The surface this binder covered lay across helices and neighbouring strands of the flavodoxin domain of menaquinone-dependent protoporphyrinogen IX oxidase from Clostridia. Every structure and binding outcome here came from computer prediction, and none was measured.

The target sequence: MKTLIIYTSQTGFTKRYAEWLAERMSGDLLDLKNAQKKSADYFKDYDAICYGGWAMAGNIVKCKWFLEKAVNWKNKRLAMFCVGGSPNDNPDVEIFLQNALTDEQKKYIRVFYCQGGFNYEKVV

The starting minibinder, 65 residues long: MVEFDEEGATWAEFLLMVEAILLELQYHIWREMGLSRGARRRVLRALRRTERRYRREVRATAARR

In silico complex, binder last:
Amino acid sequence: MKTLIIYTSQTGFTKRYAEWLAERMSGDLLDLKNAQKKSADYFKDYDAICYGGWAMAGNIVKCKWFLEKAVNWKNKRLAMFCVGGSPNDNPDVEIFLQNALTDEQKKYIRVFYCQGGFNYEKVV
Amino acid sequence: MVEFDEEGATWAEFLLMVEAILLELQYHIWREMGLSRGARRRVLRALRRTERRYRREVRATAARR
């Protein structure tokens, strides 16, 4: 299975999760800016594509490009992960994941949440 | 760590592989940050549960072939 990991952050936990995933799956790693420069033919040989981004304001940062491409990749194995500061058991994380994708997109994409920083919600 | 068979993996198997690998790194990050043994154990339990689900899914796929 040929796997591509695309990520949007140059530093921090998002990149670290993307690098780990690529290493463990023996996949290729590509930042979003470079992924956006590739022709459609570049992606044809990948059996699986994963996109990682920062979780902010109910959204995965810059994910629009991936979601638009994914419409043409329904024959592939697709996943996303997002990195945020909230603990995994915070109810707001579950609500975020429920609303991150449309019901149609959930049929061929799964989103995972990764805690990657300090929990600022406990400061309230 | 469980060994993953990436060749011919189903979407269900792929998703469990991704989840397990992300949990592996989360465990290492929690350990580096010096989080409590309780917090790290919760991550490790989630990882072990995901690995068991992965092995079950792989066996189910093999039985269908």

The binder laid its first helix along this surface, with Phe14, Val18, Ile21 and Leu22 facing largely hydrophobic target residues. Around them stood the target's Arg16, Arg24, Arg77 and Arg110. Every swap was made in the binder, on the running best.

We began with Phe4 to Tyr, Val18 to Arg and Glu32 to Arg: likely a far poorer binder than the start. No reliable pose emerged. Val18 had rested on the target's Leu21 and Phe112, a greasy spot for a charge, and Glu32 had paired with its Arg16, which another arginine could repel. Either may have hurt.

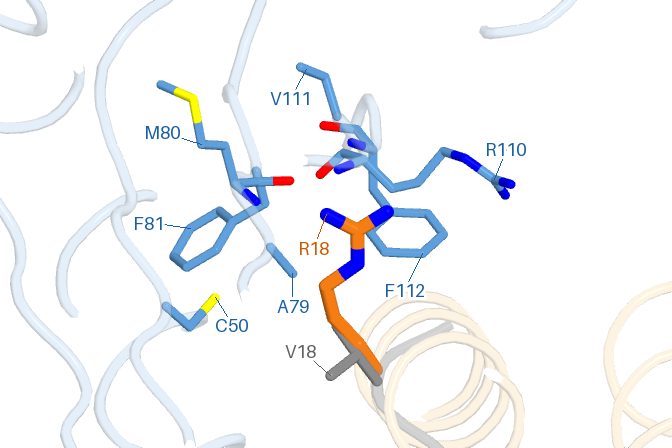
Val18 to Arg, laid onto the earlier pose near target Ala79, Phe81 and Phe112, with the old side chain gray, the new one orange and target residues blue. In every panel, a dashed line is a polar contact in that particular model; a bond that most other predictions lack is treated as absent in the text.

When Phe4 to His, Gln26 to Asp and His28 to Tyr were introduced, the predicted complex was weaker. Position 4, in the opening loop, let go of the target's Arg24. Asp26 traded a hydrogen bond to target Asn88 for one to Tyr17, while Tyr28 kept leaning on target Trp20. No single swap could be blamed.

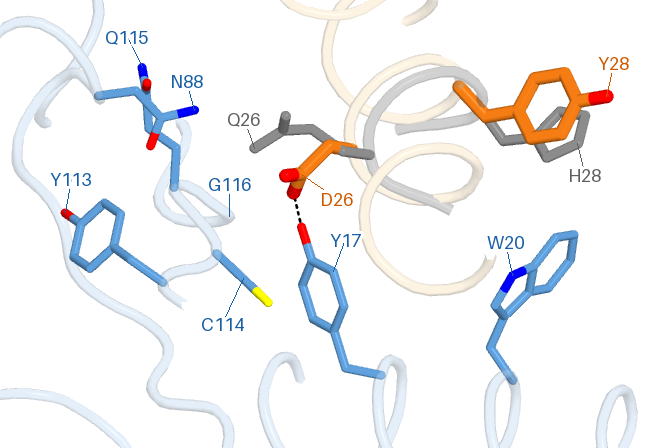
Gln26 to Asp and His28 to Tyr, with target Tyr17, Trp20 and Asn88.

Against the target, the variant with Ala9 to Ile, Trp11 to Tyr and Leu22 to His was predicted to perform far worse. The model could not place it with confidence. Leu22 had nestled among the target's Tyr17, Phe81, Phe112 and Cys114, where polar histidine seemed a poor fit, though both other swaps altered residues touching target Arg77.

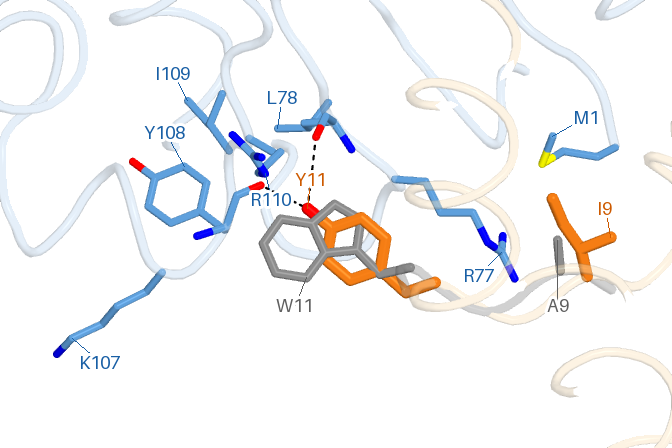
Trp11 to Tyr and Ala9 to Ile, with target Met1, Arg77 and Tyr108.

The binder bearing Leu15 to Asp was expected to engage the target less tightly. Aspartate formed a salt bridge with target Arg110 but gave up leucine's contact with Phe112, and the binder's Trp11 lost its hydrogen bond to the backbone of target Leu78. The new charge pair apparently did not cover those losses.

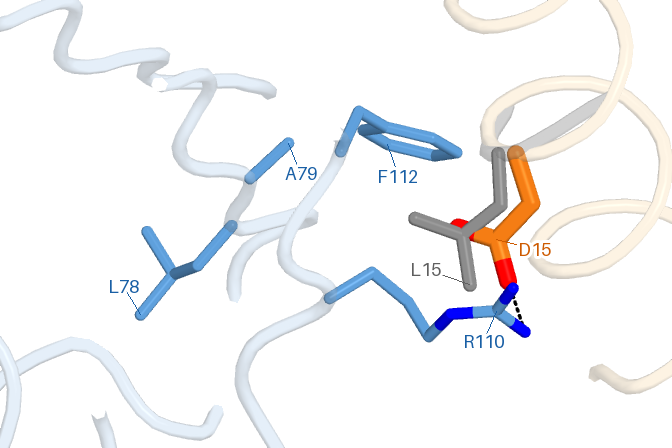
Leu15 to Asp, with target Arg110 and Phe112.

Next came Trp11 to Ile, Leu15 to Met and Glu32 to Trp: likely a much poorer binder. Met15 preserved leucine's contacts. But Ile11 only grazed target Arg77, where tryptophan had reached along to Ile109, and Trp32 found no lasting partner in place of target Arg16. Both ends of the helix seemed to have loosened.

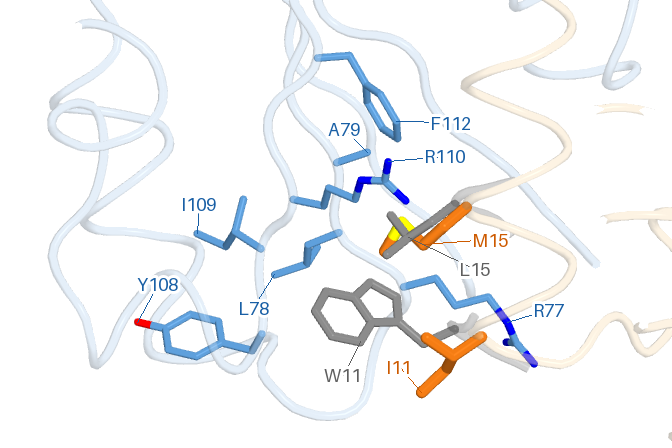
Trp11 to Ile and Leu15 to Met, with target Arg77, Tyr108 and Arg110.

With Leu15 to Ala, the modelled complex was weaker. As with aspartate, the contact with target Phe112 vanished, along with Trp11's hydrogen bond. This suggested that leucine's length both covered the target's ring and steadied the binder's nearby tryptophan.

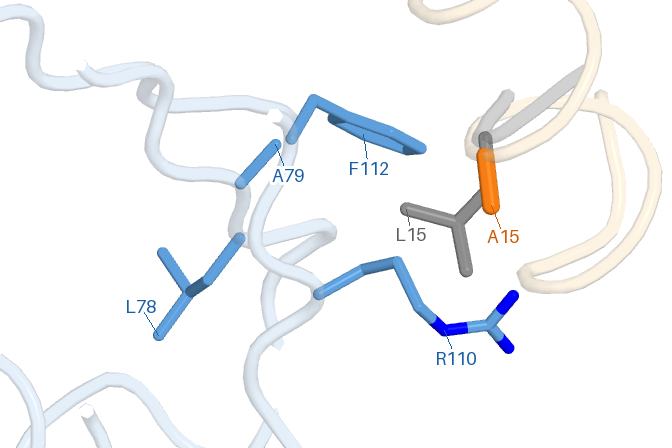
Leu15 to Ala, with target Arg110 and Phe112.

The Ile21 to Val variant was predicted to perform on par with the running best, still the starting design. Valine no longer reached the target's Met25 but stayed against its Trp20, Leu21 and Arg24, so the extra carbon appeared dispensable. Isoleucine remained.

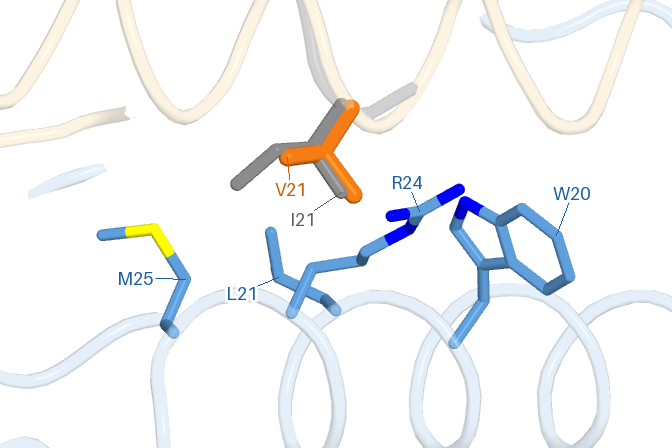
Ile21 to Val, with target Trp20, Leu21, Arg24 and Met25.

The binder bearing Leu15 to Asp, Leu25 to Arg and Met33 to Phe was predicted to engage the target more tightly, and became the running best. Arg25 kept leucine's packing on the target's Arg16, Tyr17 and Trp20 and added a hydrogen bond to the Arg16 backbone, despite the like charges. Phe33 touched target Phe13 as well as Phe118, forming an aromatic cluster. Asp15 again paired with target Arg110, but since it had hurt alone, the gain probably came from one or both of its companions.

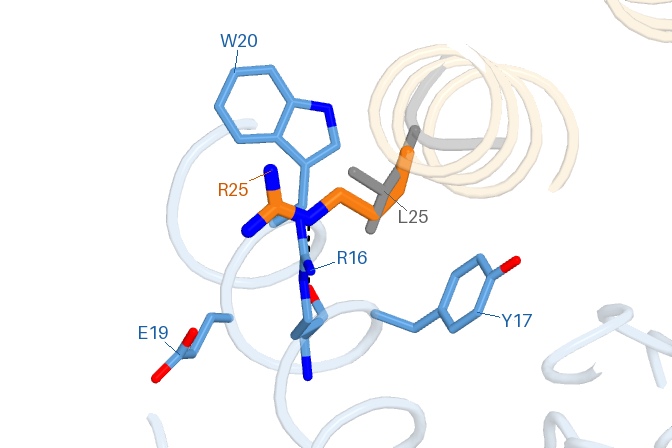
Leu25 to Arg, with target Arg16, Tyr17 and Trp20.

Then came Leu22 to Arg, Arg25 to Lys and Glu32 to Leu: likely far poorer than the new running best. No dependable pose was found. Plausible causes included a charge in Leu22's hydrophobic pocket and the loss of the acid facing target Arg16.

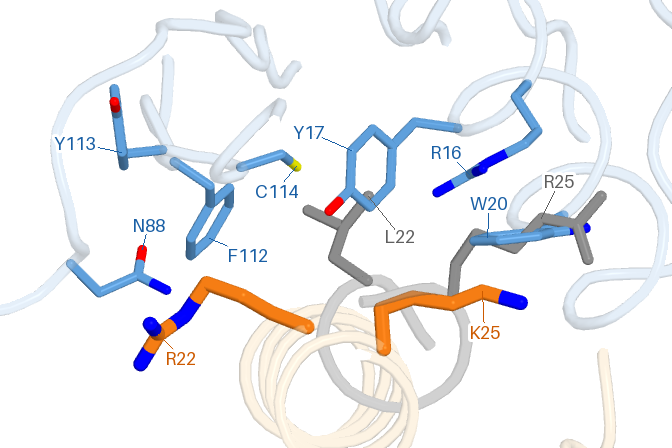
Leu22 to Arg and Arg25 to Lys, with target Arg16, Tyr17, Phe112 and Cys114.

When Trp11 to Arg was introduced, the computed complex was tighter, and the swap was carried forward. In this background, tryptophan had already lost its hydrogen bond and merely rested on the target's Arg77 and Tyr108. Arginine kept the Arg77 contact and hydrogen-bonded to the backbone of target Lys74 and Lys76. Its reach and polar tip, which the earlier isoleucine lacked, apparently outweighed the nearby positive charge.

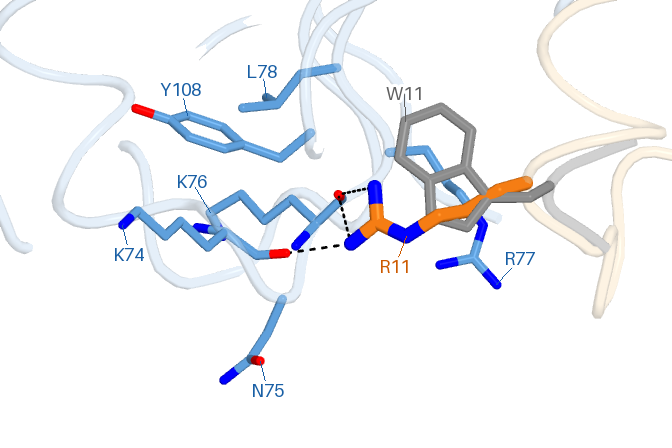
Trp11 to Arg, with target Lys74, Lys76 and Arg77.

The variant combining Phe4 to Trp, Ile29 to Val and Phe33 to Leu was predicted to perform worse. Trp4 only brushed target Arg24. Val29 lost target Tyr17 and hardly reached Phe13 and Arg16, while Leu33 kept target Phe13 but left Phe118. Thinner packing may have been the cost.

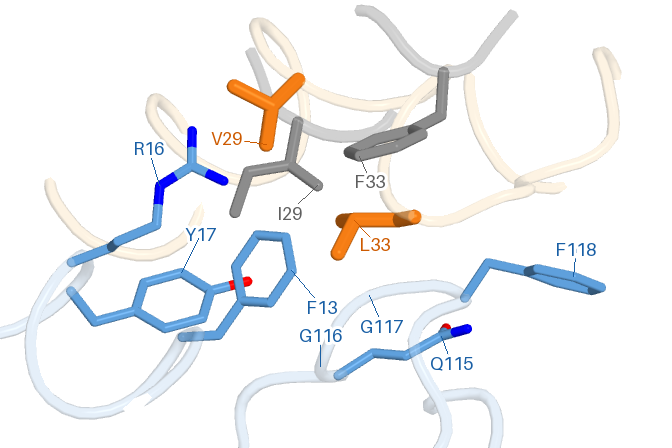
Phe33 to Leu and Ile29 to Val, with the old binder laid onto the new pose beside target Phe13, Arg16, Tyr17 and Phe118.

The binder bearing Glu19 to Arg was expected to engage the target about as tightly as the running best. Both side chains lay on target Phe112, and bringing a positive charge near target Arg110 carried no evident penalty. Packing seemed to matter more than charge here. Glutamate stayed.

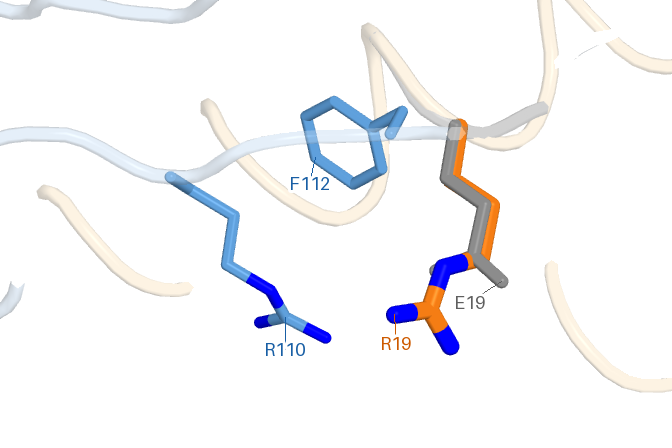
Glu19 to Arg, with target Arg110 and Phe112.

Phe14 to Ile, on its own, gave what was likely a far poorer binder, with no trustworthy pose. The ring had fitted among the target's Met1, Met25, Ala48 and Arg77. Isoleucine is hydrophobic too, so this pocket probably needed phenylalanine's size and flat shape.

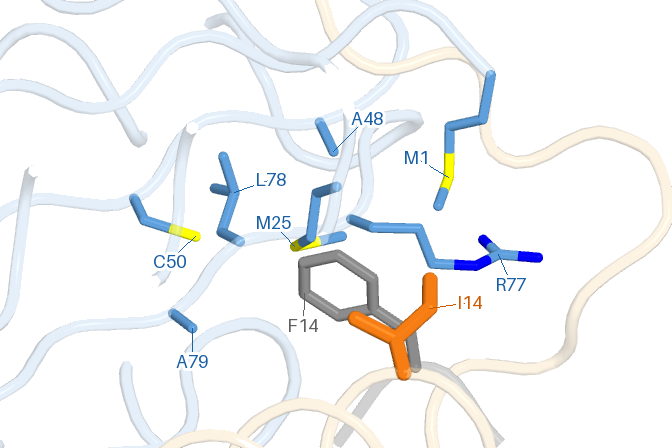
Phe14 to Ile, laid onto the earlier pose among target Met1, Met25, Ala48 and Arg77.

With Ile21 to Val, Glu32 to Asp and Phe33 to Tyr, the predicted complex was much weaker. Valine had been tolerated earlier, which pointed toward the other swaps. Asp32 kept the charge but, being shorter, lost the salt bridge to target Arg16. Tyr33 hydrogen-bonded to that arginine and abandoned the target's Phe13 and Phe118.

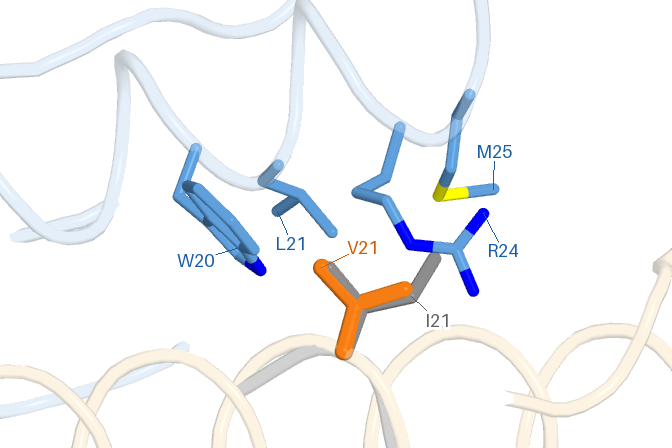
Ile21 to Val, with target Trp20, Leu21 and Arg24.

The variant with Glu6 to Gln, Phe14 to Tyr and Gln26 to His was predicted to perform far worse. Gln6 moved from the target's Met1 to its Met25, Tyr14 kept phenylalanine's neighbours, and His26 lost the hydrogen bond to target Asn88. A hydroxyl in the pocket may have been costly, but the contacts did not explain so large a drop.

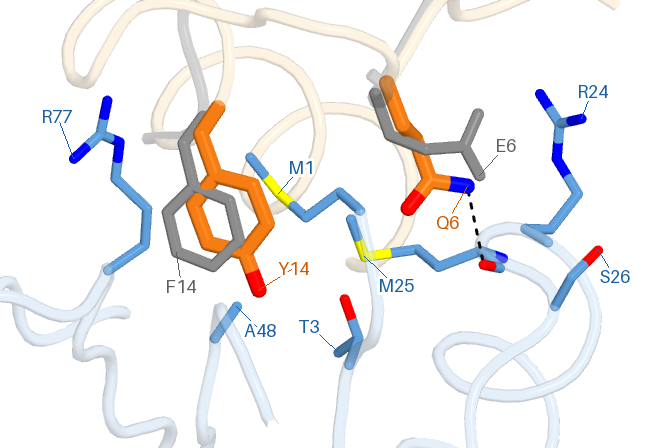
Phe14 to Tyr and Glu6 to Gln, with target Met1, Met25, Ala48 and Arg77.

The binder bearing Glu6 to Thr, Trp30 to Tyr and Ser36 to Pro was predicted to engage the target more tightly, and took over as the running best. Thr6 settled on target Met25 instead of Met1. Tyr30 retained the packing on target Gln115 and Phe118 and added a hydrogen bond to Gln115. Pro36, like serine, made no lasting contact, though it might have stiffened its loop. The credit could not be divided.

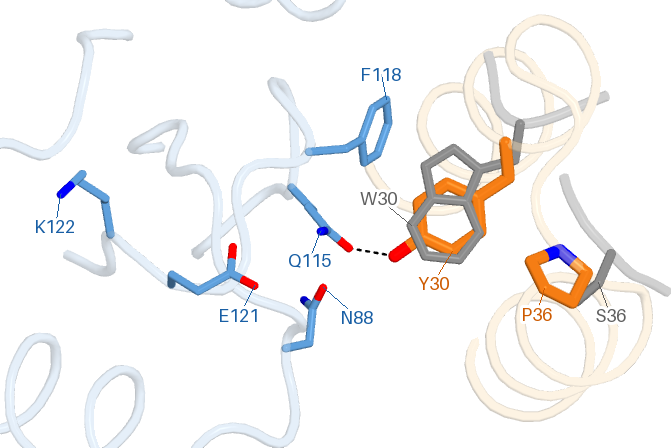
Trp30 to Tyr and Ser36 to Pro, with target Gln115 and Phe118.

Phe33 to Leu, now alone, was likely on par with the running best, and phenylalanine stayed. Leucine held target Phe13 and exchanged Phe118 for Tyr120, so an aromatic ring seemed optional. That shifted suspicion for the earlier loss involving Leu33 toward Trp4 or Val29.

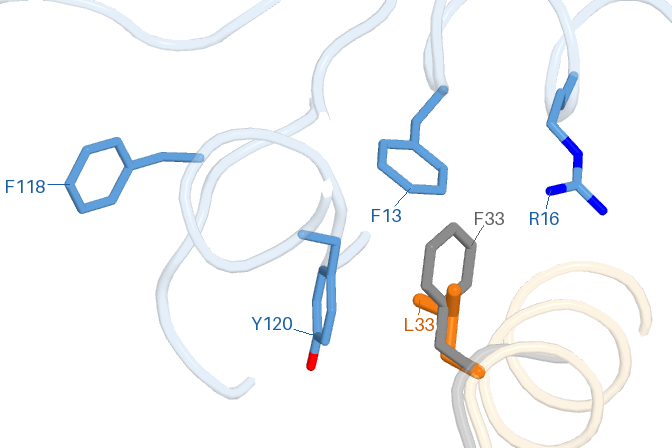
Phe33 to Leu, with target Phe13, Phe118 and Tyr120.

The overall best therefore carried Thr6, Arg11, Asp15, Arg25, Tyr30, Phe33 and Pro36. It was predicted to bind far better than the start, with a confidently modelled interface.

Its sequence: MVEFDTEGATRAEFDLMVEAILLERQYHIYREFGLPRGARRRVLRALRRTERRYRREVRATAARR

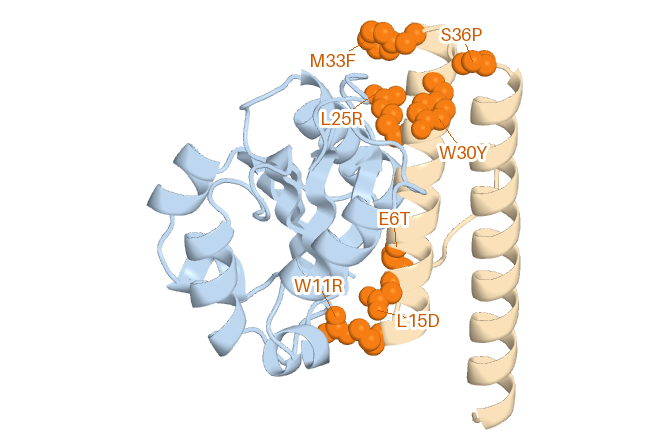
The whole final complex, with the target pale blue, the binder pale orange and the side chains that differ from the start as orange spheres.

So what did this target want? The predictions favored a hydrophobic stripe along the binder's helix: above all phenylalanine at 14, then Val18, isoleucine or valine at 21, Leu22 and Ile29, with phenylalanine or leucine at 33 against target Phe13. At the edges, they favored long side chains that could both pack and hydrogen-bond: arginine at 11 and, with less direct evidence, Arg25 and Tyr30. Every variant that replaced Glu32, the partner of target Arg16, fared far worse, although always alongside other swaps.

The predictions argued against shrinking position 14, shortening Leu15 on its own and, more tentatively, placing polar or charged groups at 18 or 22. Net charge alone was a poor guide to this arginine-rimmed surface, where the modelled gains came with close packing and well-placed hydrogen bonds.